# Side-chain changes in a minibinder for a DUF4189 protein

The target is a DUF4189 domain-containing protein from Rhodospirillales.

Target sequence: MKWFLGPLLALQVAQSDGLTPAVTLSQEAWAGYQFYLLSMGSGTGTFAVSPDGRGWGFSYCATGNCGGDNRELALAKCKERAQFDCIVFALNDRVQVQYSVQ

Starting binder: QREREEEARRLFRPGSPLARRLRRYIRRRGLSERTQFRIFELVLESPERVMPGMGISPDEEPSPAAERRIDRRVRRETAEERERIVREDRQ

A model of the two together, with the target as the first chain:
């Protein structure tokens, strides 16, 4: 018998049903996202959250010419706060996952 | 909770006059990002306490008098918190 099908099922995790949130944000994380949007304005940035929706972190560039890697920095700040590996929640003002707020 | 989300979206719409004024105030105070977030939380938690009677609309520029009232309130509400955070970090 072949046992090769398990790894292929892991690739389907990125497909959500549309009605099931991928993360449930705490009230603080939701406030953090709003603060990120305010701080970034019309610039660029990344907002990250922990999978349980309680940890968060972000990095942004209001001018678009800051030289840093906002994704790497946002994930690092989120991991420091949450003590978990984090995922990208938003790129600029575009949310990348389904979510709800507690 | 949905009501808080809708109110935050209305008050802090990207590009709104209120959002621009709050961003300038918060970002130009030379405060740590942690303290800036705590100031933002106070505003978000209490928009009705900060804004009622000041004639401030999320869709309109605040009057100079309203700006001064917001500035005084934010300074008052955050001074103790900022000092507490600094003391804790130094211990």
């Amino acid at each position: 018998m072949k046992w090769f099908l398990g790894p292929l099922l892991a690739l389907q995790v990125a497909q959500s049903d549309g009605l099931t949130p991928a993360v449930t944000l705490s009230q603080e994380a939701w406030a953090g996202y709003q603060f990120y949007l305010l701080s970034m304005g019309s610039g660029t940035g990344t907002f990250a959250v922990s999978p349980d929706g309680r940890g968060w972190g972000f990095s942004y560039c209001a001018t678009g010419n800051c030289g840093g890697d906002n994704r790497e920095l946002a994930l690092a700040k989120c991991k420091e706060r949450a003590q978990f590996d984090c995922i990208v929640f938003a790129l600029n003002d575009r949310v990348q996952v389904q979510y709800s707020v507690q | 909770q949905r009501e808080r989300e809708e109110e935050a979206r209305r008050l802090f719409r990207p590009g709104s006059p209120l959002a621009r004024r709050l961003r300038r105030y918060i970002r130009r105070r030379g405060l740590s990002e942690r303290t800036q977030f705590r100031i933002f939380e106070l505003v978000l938690e209490s928009p009705e306490r900060v804004m009622p009677g000041m004639g401030i609309s999320p869709d309109e520029e605040p009057s100079p008098a309203a700006e001064r009232r917001i500035d005084r309130r934010v300074r008052r509400e955050t001074a103790e918190e900022r000092e507490r955070i600094v003391r804790e970090d130094r211990q």

Every structure and outcome here is a computed prediction; none has been measured.

## Binder helices 1 to 3 and the target's helical face

Trial 1 combines E5Y and A19M, which, from what the model says, likely diminish binding. In the parent, the best design so far, E5 on helix 1 rests against target W30 and V101, while A19 on helix 2 just grazes target L38. Both replacements are larger and may not fit, but the variant cannot be placed reliably, and neither can be singled out.

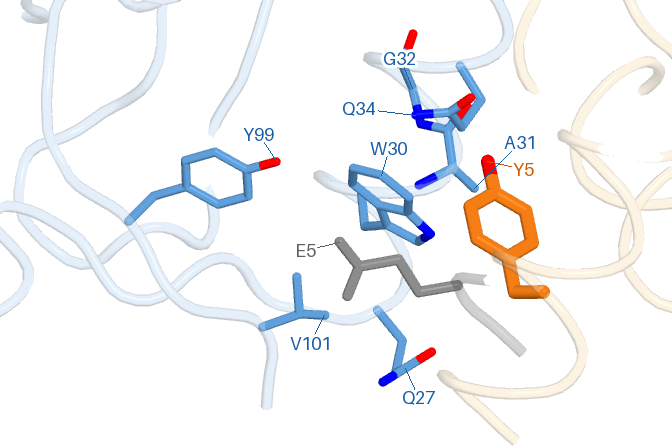
E5Y overlaid on the parent's pose near target W30 and V101, with the old side chain gray, the new one orange and target residues blue. Dashes in these pictures mark polar contacts in a single prediction; only those that persist from model to model count as bonds in the text.

When E5R and F37I are modeled in trial 2, the complex is strongly destabilized. The parent's F37, on helix 3, lies against target E28, A31, G32, F35 and W56, a largely nonpolar patch where small residues leave room for a flat ring. No dependable pose emerges. Branched isoleucine may fill that space badly, though the charge reversal at position 5 could also contribute.

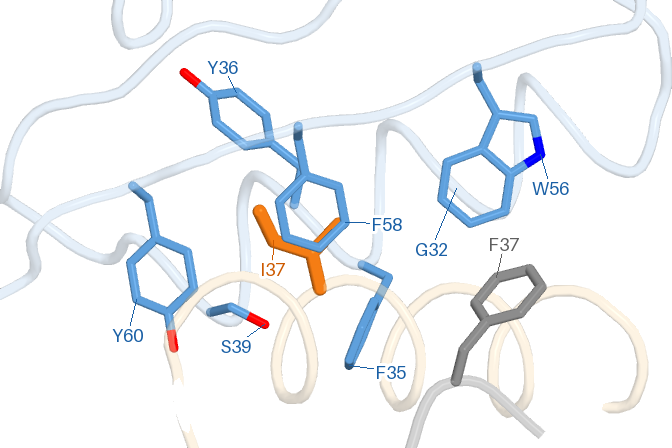
F37I overlaid on the parent's pose, with target G32, F35 and W56.

The E41R variant of trial 3 shows better predicted binding. On helix 3, E41 sits close to target E28, acid against acid. The binder shifts, and the arginine forms a salt bridge with E28 while packing against target A31. Replacing repulsion with attraction is the likely gain, and this becomes the parent.

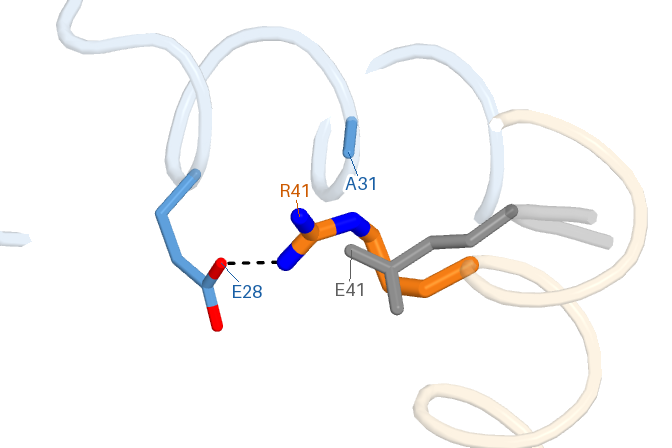
E41R beside target E28 and A31, with the old binder overlaid on the new pose.

Trial 4, R41F, is predicted to be highly unfavorable. Phenylalanine could in principle cover target A31, but it offers E28 no charge to pair with, and the model finds no convincing placement. Nonpolar bulk seems a poor substitute for arginine here.

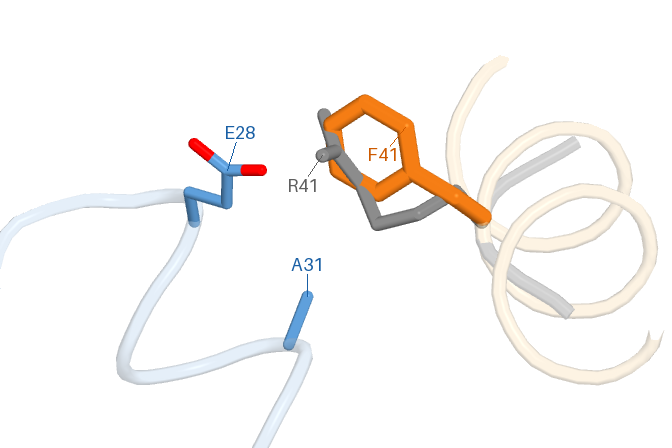
R41F with target E28 and A31.

With R23Y, trial 5 likely gives a much poorer binder than the parent. R23 on helix 2 leans on target L38, and with tyrosine the docking becomes uncertain. A rigid ring may be unable to follow the path of the flexible arginine chain.

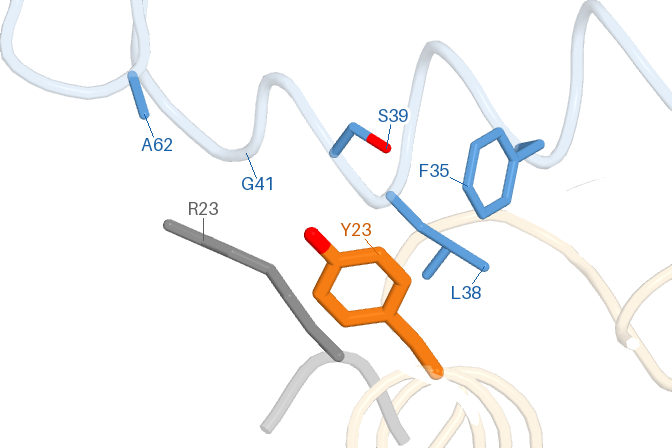
R23Y near target F35, L38 and S39.

## The binder's N-terminus and helix 3

Trial 6 pairs R4Q with R34D, and the model suggests enhanced binding. Neither arginine has a steady contact in the parent. In the shifted pose, Q4 on helix 1 packs against target W30, and D34 on helix 3 just reaches target R81, which should suit an acid better than another arginine. Binder Q1 also settles against target Q98 and makes backbone hydrogen bonds with Y99, although R41 loses its salt bridge. The credit cannot be divided, and both changes go into the parent.

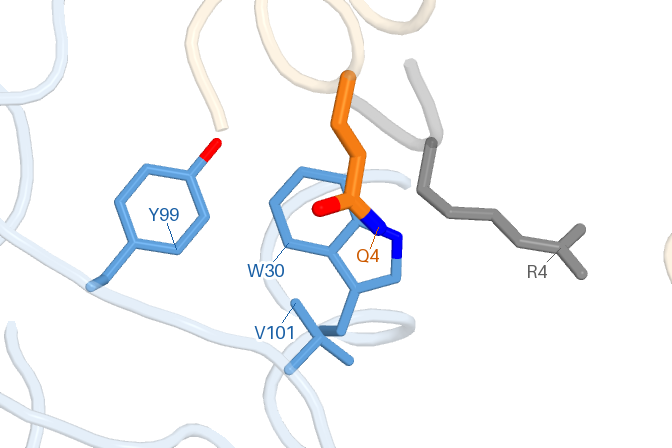
R4Q near target W30, Y99 and V101, with the old binder overlaid on the new pose.

Modeling R9Q with F37R in trial 7 greatly destabilizes the complex. The parent's R9, on helix 1, packs on the target loop at D93 and R94 and hydrogen-bonds to the D93 backbone. Glutamine would remove the like-charge pairing with R94, but it is shorter, while arginine at 37 brings a charge into a largely nonpolar patch. With no trustworthy pose, either could be responsible.

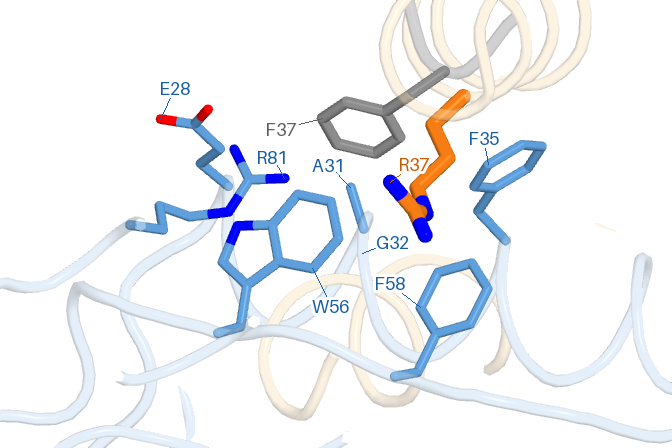
F37R overlaid on the parent's pose, with target A31, G32, F35 and W56.

In trial 8, the R23L and R41V variant shows much poorer predicted binding. Leucine still touches target L38, but its side chain cannot make arginine's hydrogen bond to that residue's backbone. Valine hardly reaches target A31. The binder moves, losing the hydrogen bond from its E5 to the target V95 backbone as well. Both positions may need reach and a polar tip.

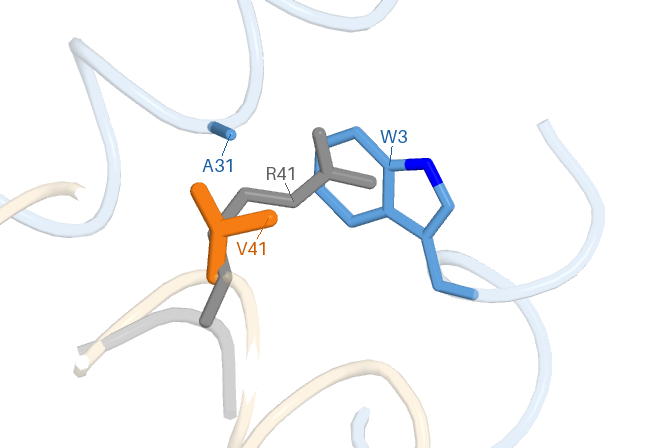
R41V near target W3 and A31, with the old binder overlaid on the new pose.

## Around target F35 and L38

For trial 9, the prediction on F37W with F40Y is strongly unfavorable. W37 keeps the phenylalanine's partners except target E28, and Y40 lies on target Q34, F35 and L38 just as F40 does. Yet the pose shifts, and although binder P14 picks up target L37, Q1 lets go of target Q98 and Y99. The larger side chains may fit locally at the expense of the far end of the interface.

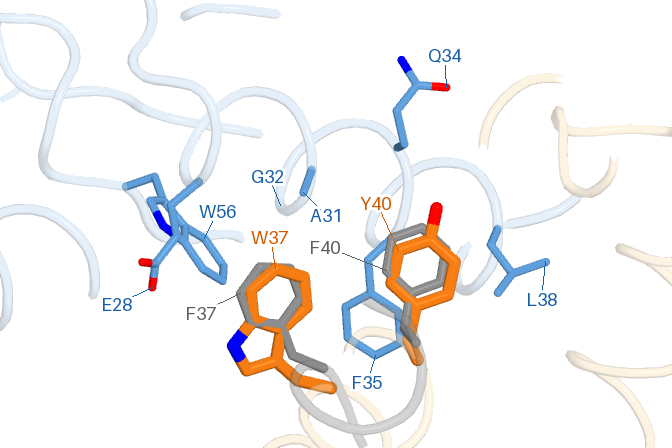
F37W and F40Y with target A31, G32, Q34, F35, L38 and W56.

Trial 10 puts L22R and F37H in the binder, likely leaving it far weaker than the parent. L22 on helix 2 packs against target L38, and F37 covers the patch around target F35. Both changes make nonpolar contacts more polar, a plausible cost, though the variant has no reliable pose in which to check it.

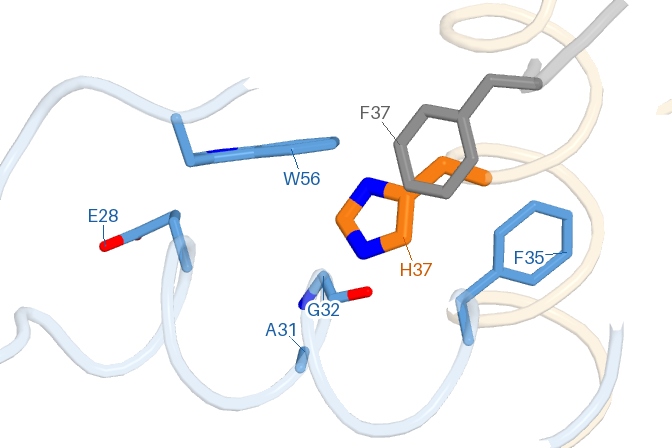
F37H with target A31, G32, F35 and W56.

According to the model, E33D and R41F in trial 11 likely diminish binding sharply. E33 on helix 3 packs on target F58, whereas the shorter aspartate only brushes F35, F58 and Y60. F41 keeps contact with target A31, and the shifted binder gains a salt bridge from D34 to target R81, but Q1 and Q4 lose contacts. Since R41F fared badly alone on an earlier parent, the aspartate need not be the cause.

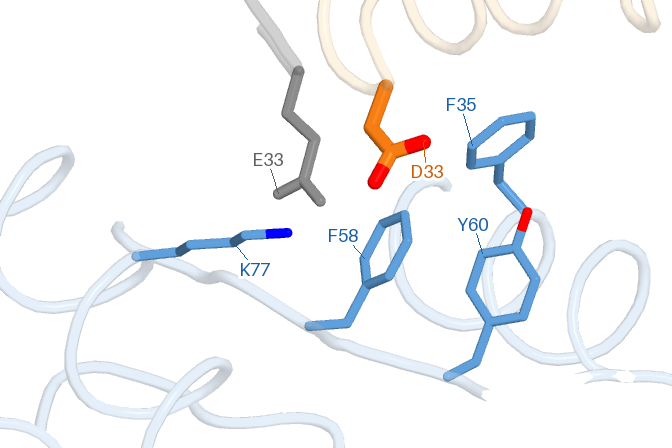
E33D near target F35, F58, Y60 and K77.

When A19S is modeled in trial 12, the complex is markedly destabilized. Serine, like alanine, only skims target L38, so the local contacts do not explain this. Serine is less favorable in a helix and might unsettle helix 2. Elsewhere, binder Q1 loses target Q98 and Y99, while R41 regains its salt bridge to target E28, evidently not enough to compensate.

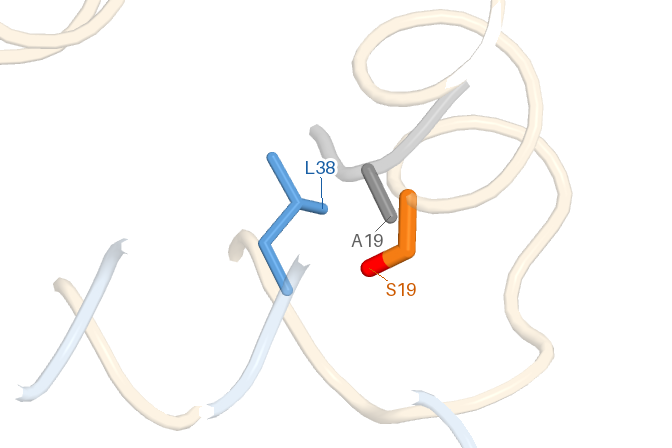
A19S beside target L38.

## Along the target helix from E28 to L38

The R41D variant in trial 13 shows far poorer predicted binding. The parent's arginine packs on target A31; with aspartate, no clear binding mode is found. A short acid probably gives up that packing and restores the repulsion from target E28 that the original glutamate faced.

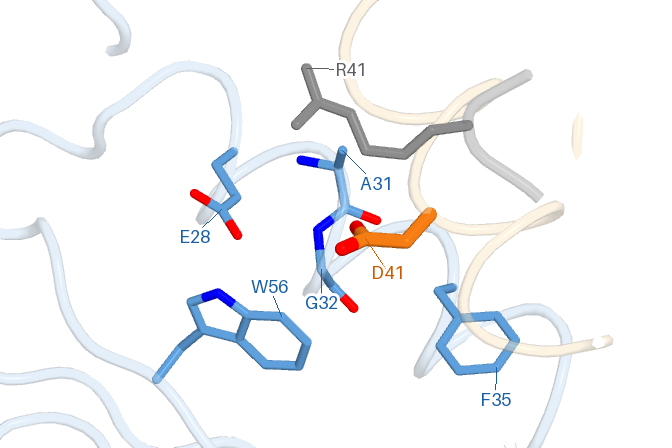
R41D overlaid on the parent's pose, near target E28 and A31.

A8W, in trial 14, is computed to be very unfavorable. A8 on helix 1 sits against target W30, but the tryptophan lies on target Q34 instead. Binder Q1 loses its hold on Q98 and Y99, even as R41 recovers the E28 salt bridge. A small residue here probably lets helix 1 approach the target closely.

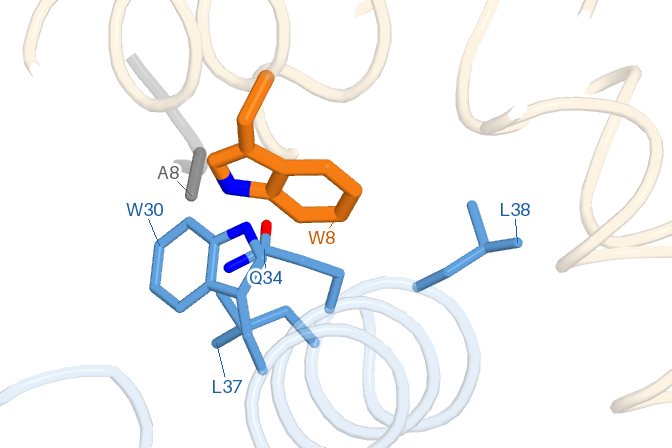
A8W with target W30, Q34, L37 and L38.

Trial 15 introduces Q36W, likely making a much worse binder than the parent. Q36 on helix 3 rests on target F35. An aromatic partner might seem attractive there, but the model cannot settle on a pose, perhaps because the broad indole does not fit where a slender chain does.

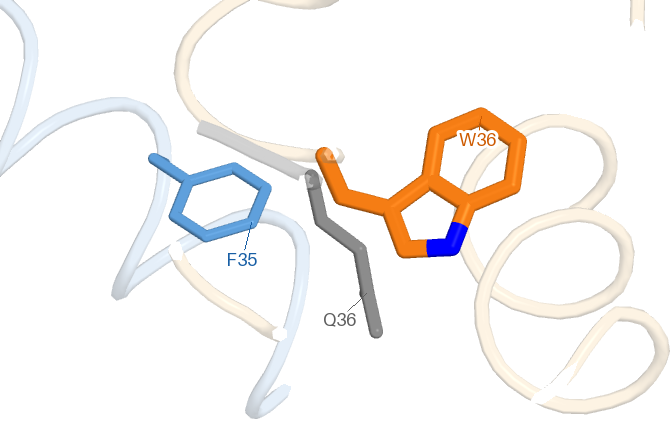
Q36W beside target F35.

## Binder position 4 and target W30

From what the model says, Q4N in trial 16 likely weakens binding. Asparagine keeps the amide but is one methylene shorter, and it loses glutamine's packing on target W30. The hydrogen bonds from binder E5 and R9 to the target's V95 and D93 backbone also go. Length appears to matter for holding helix 1 in place.

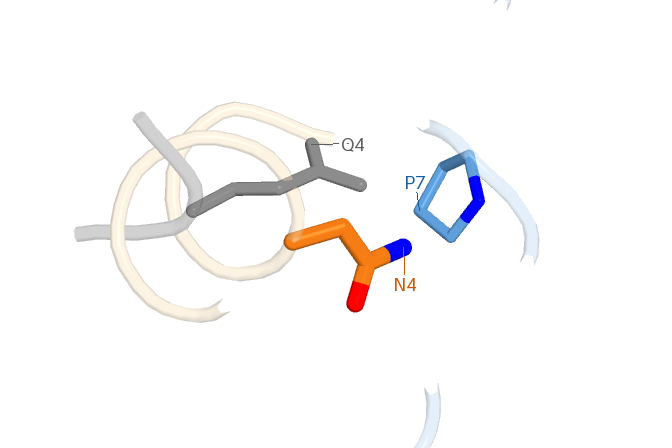
Q4N with target P7, the old binder overlaid on the new pose.

With Q4E and Q36R modeled in trial 17, the complex is stabilized. Glutamate has glutamine's length and still packs on target W30, while arginine keeps the contact with target F35, where its charged tip could interact favorably with the ring. The pose shifts and binder L22 leaves target L38. With the same partners before and after, the contacts do not reveal which change helps. Both are carried forward.

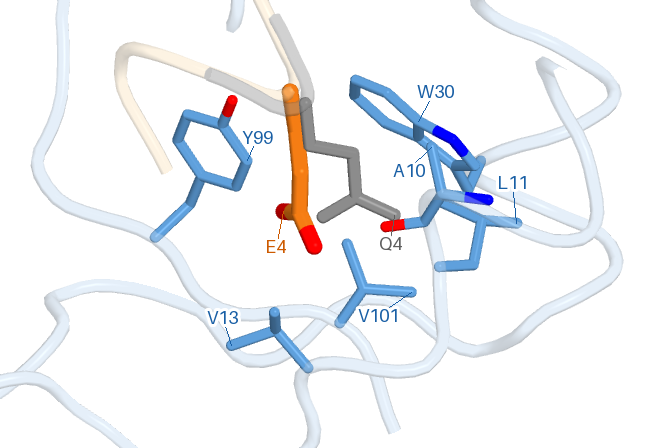
Q4E near target W30, Y99 and V101, with the old binder overlaid on the new pose.

In trial 18, the E4Q and P58L variant shows much poorer predicted binding. This time glutamine fails to hold target W30, and in a binder loop, leucine loses proline's faint contact with target K2. As the pose moves, binder L22 regains target L38 but F12 loses it. Glutamine reached W30 in an earlier parent, so the loss of proline's rigidity may matter as much as the loss of charge.

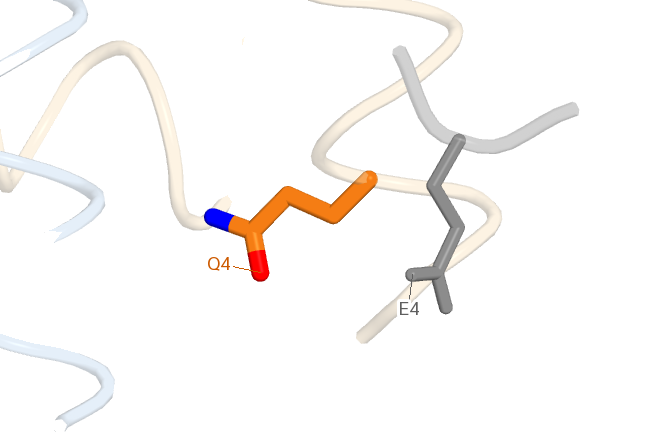
E4Q, with the old binder overlaid on the new pose and no target residue close enough to be drawn.

## What the target wants from a binder

The best design is that of trial 17, carrying R4E, R34D, Q36R and E41R. Its interface is modeled with confidence, and it is predicted to bind far better than the starting design.

Final binder: QREEEEEARRLFRPGSPLARRLRRYIRRRGLSEDTRFRIFRLVLESPERVMPGMGISPDEEPSPAAERRIDRRVRRETAEERERIVREDRQ

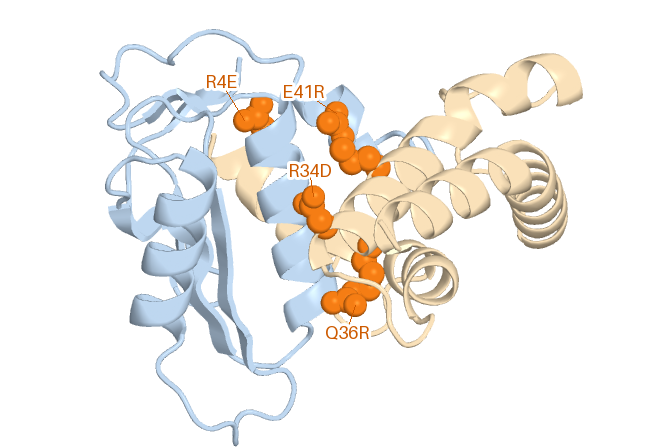
The final complex, with the target pale blue, the binder pale orange and side chains that differ from the start as orange spheres.

The predictions favor a nonpolar center, with binder F37 over target A31, G32, F35 and W56, and binder F40 and F12 around target Q34 and L38. Every replacement of F37 fares much worse, though each comes with a second change.

Around that center, they favor long polar side chains and complementary charges. Arginine does best of the residues tried at binder position 41, near target E28, even though that salt bridge does not persist. Binder R23 hydrogen-bonds to the target L38 backbone, R36 lies on target F35, and E33 and D34 pair with target K77 and R81.

At the binder's N-terminal end, the model prefers a residue of glutamate's or glutamine's length at 4 and a small one at 8, both against target W30. Binder Q1, E5 and R9 make hydrogen bonds to the target backbone at Y99, V95 and D93, and several poorer variants lose some of these.

The changes to avoid, on these predictions, are an acid at binder position 41, aromatic rings at 8, 23, 36 or 41, a shorter chain at 4 and serine at 19. A new local contact is worth little if helix 1 loses its grip in exchange.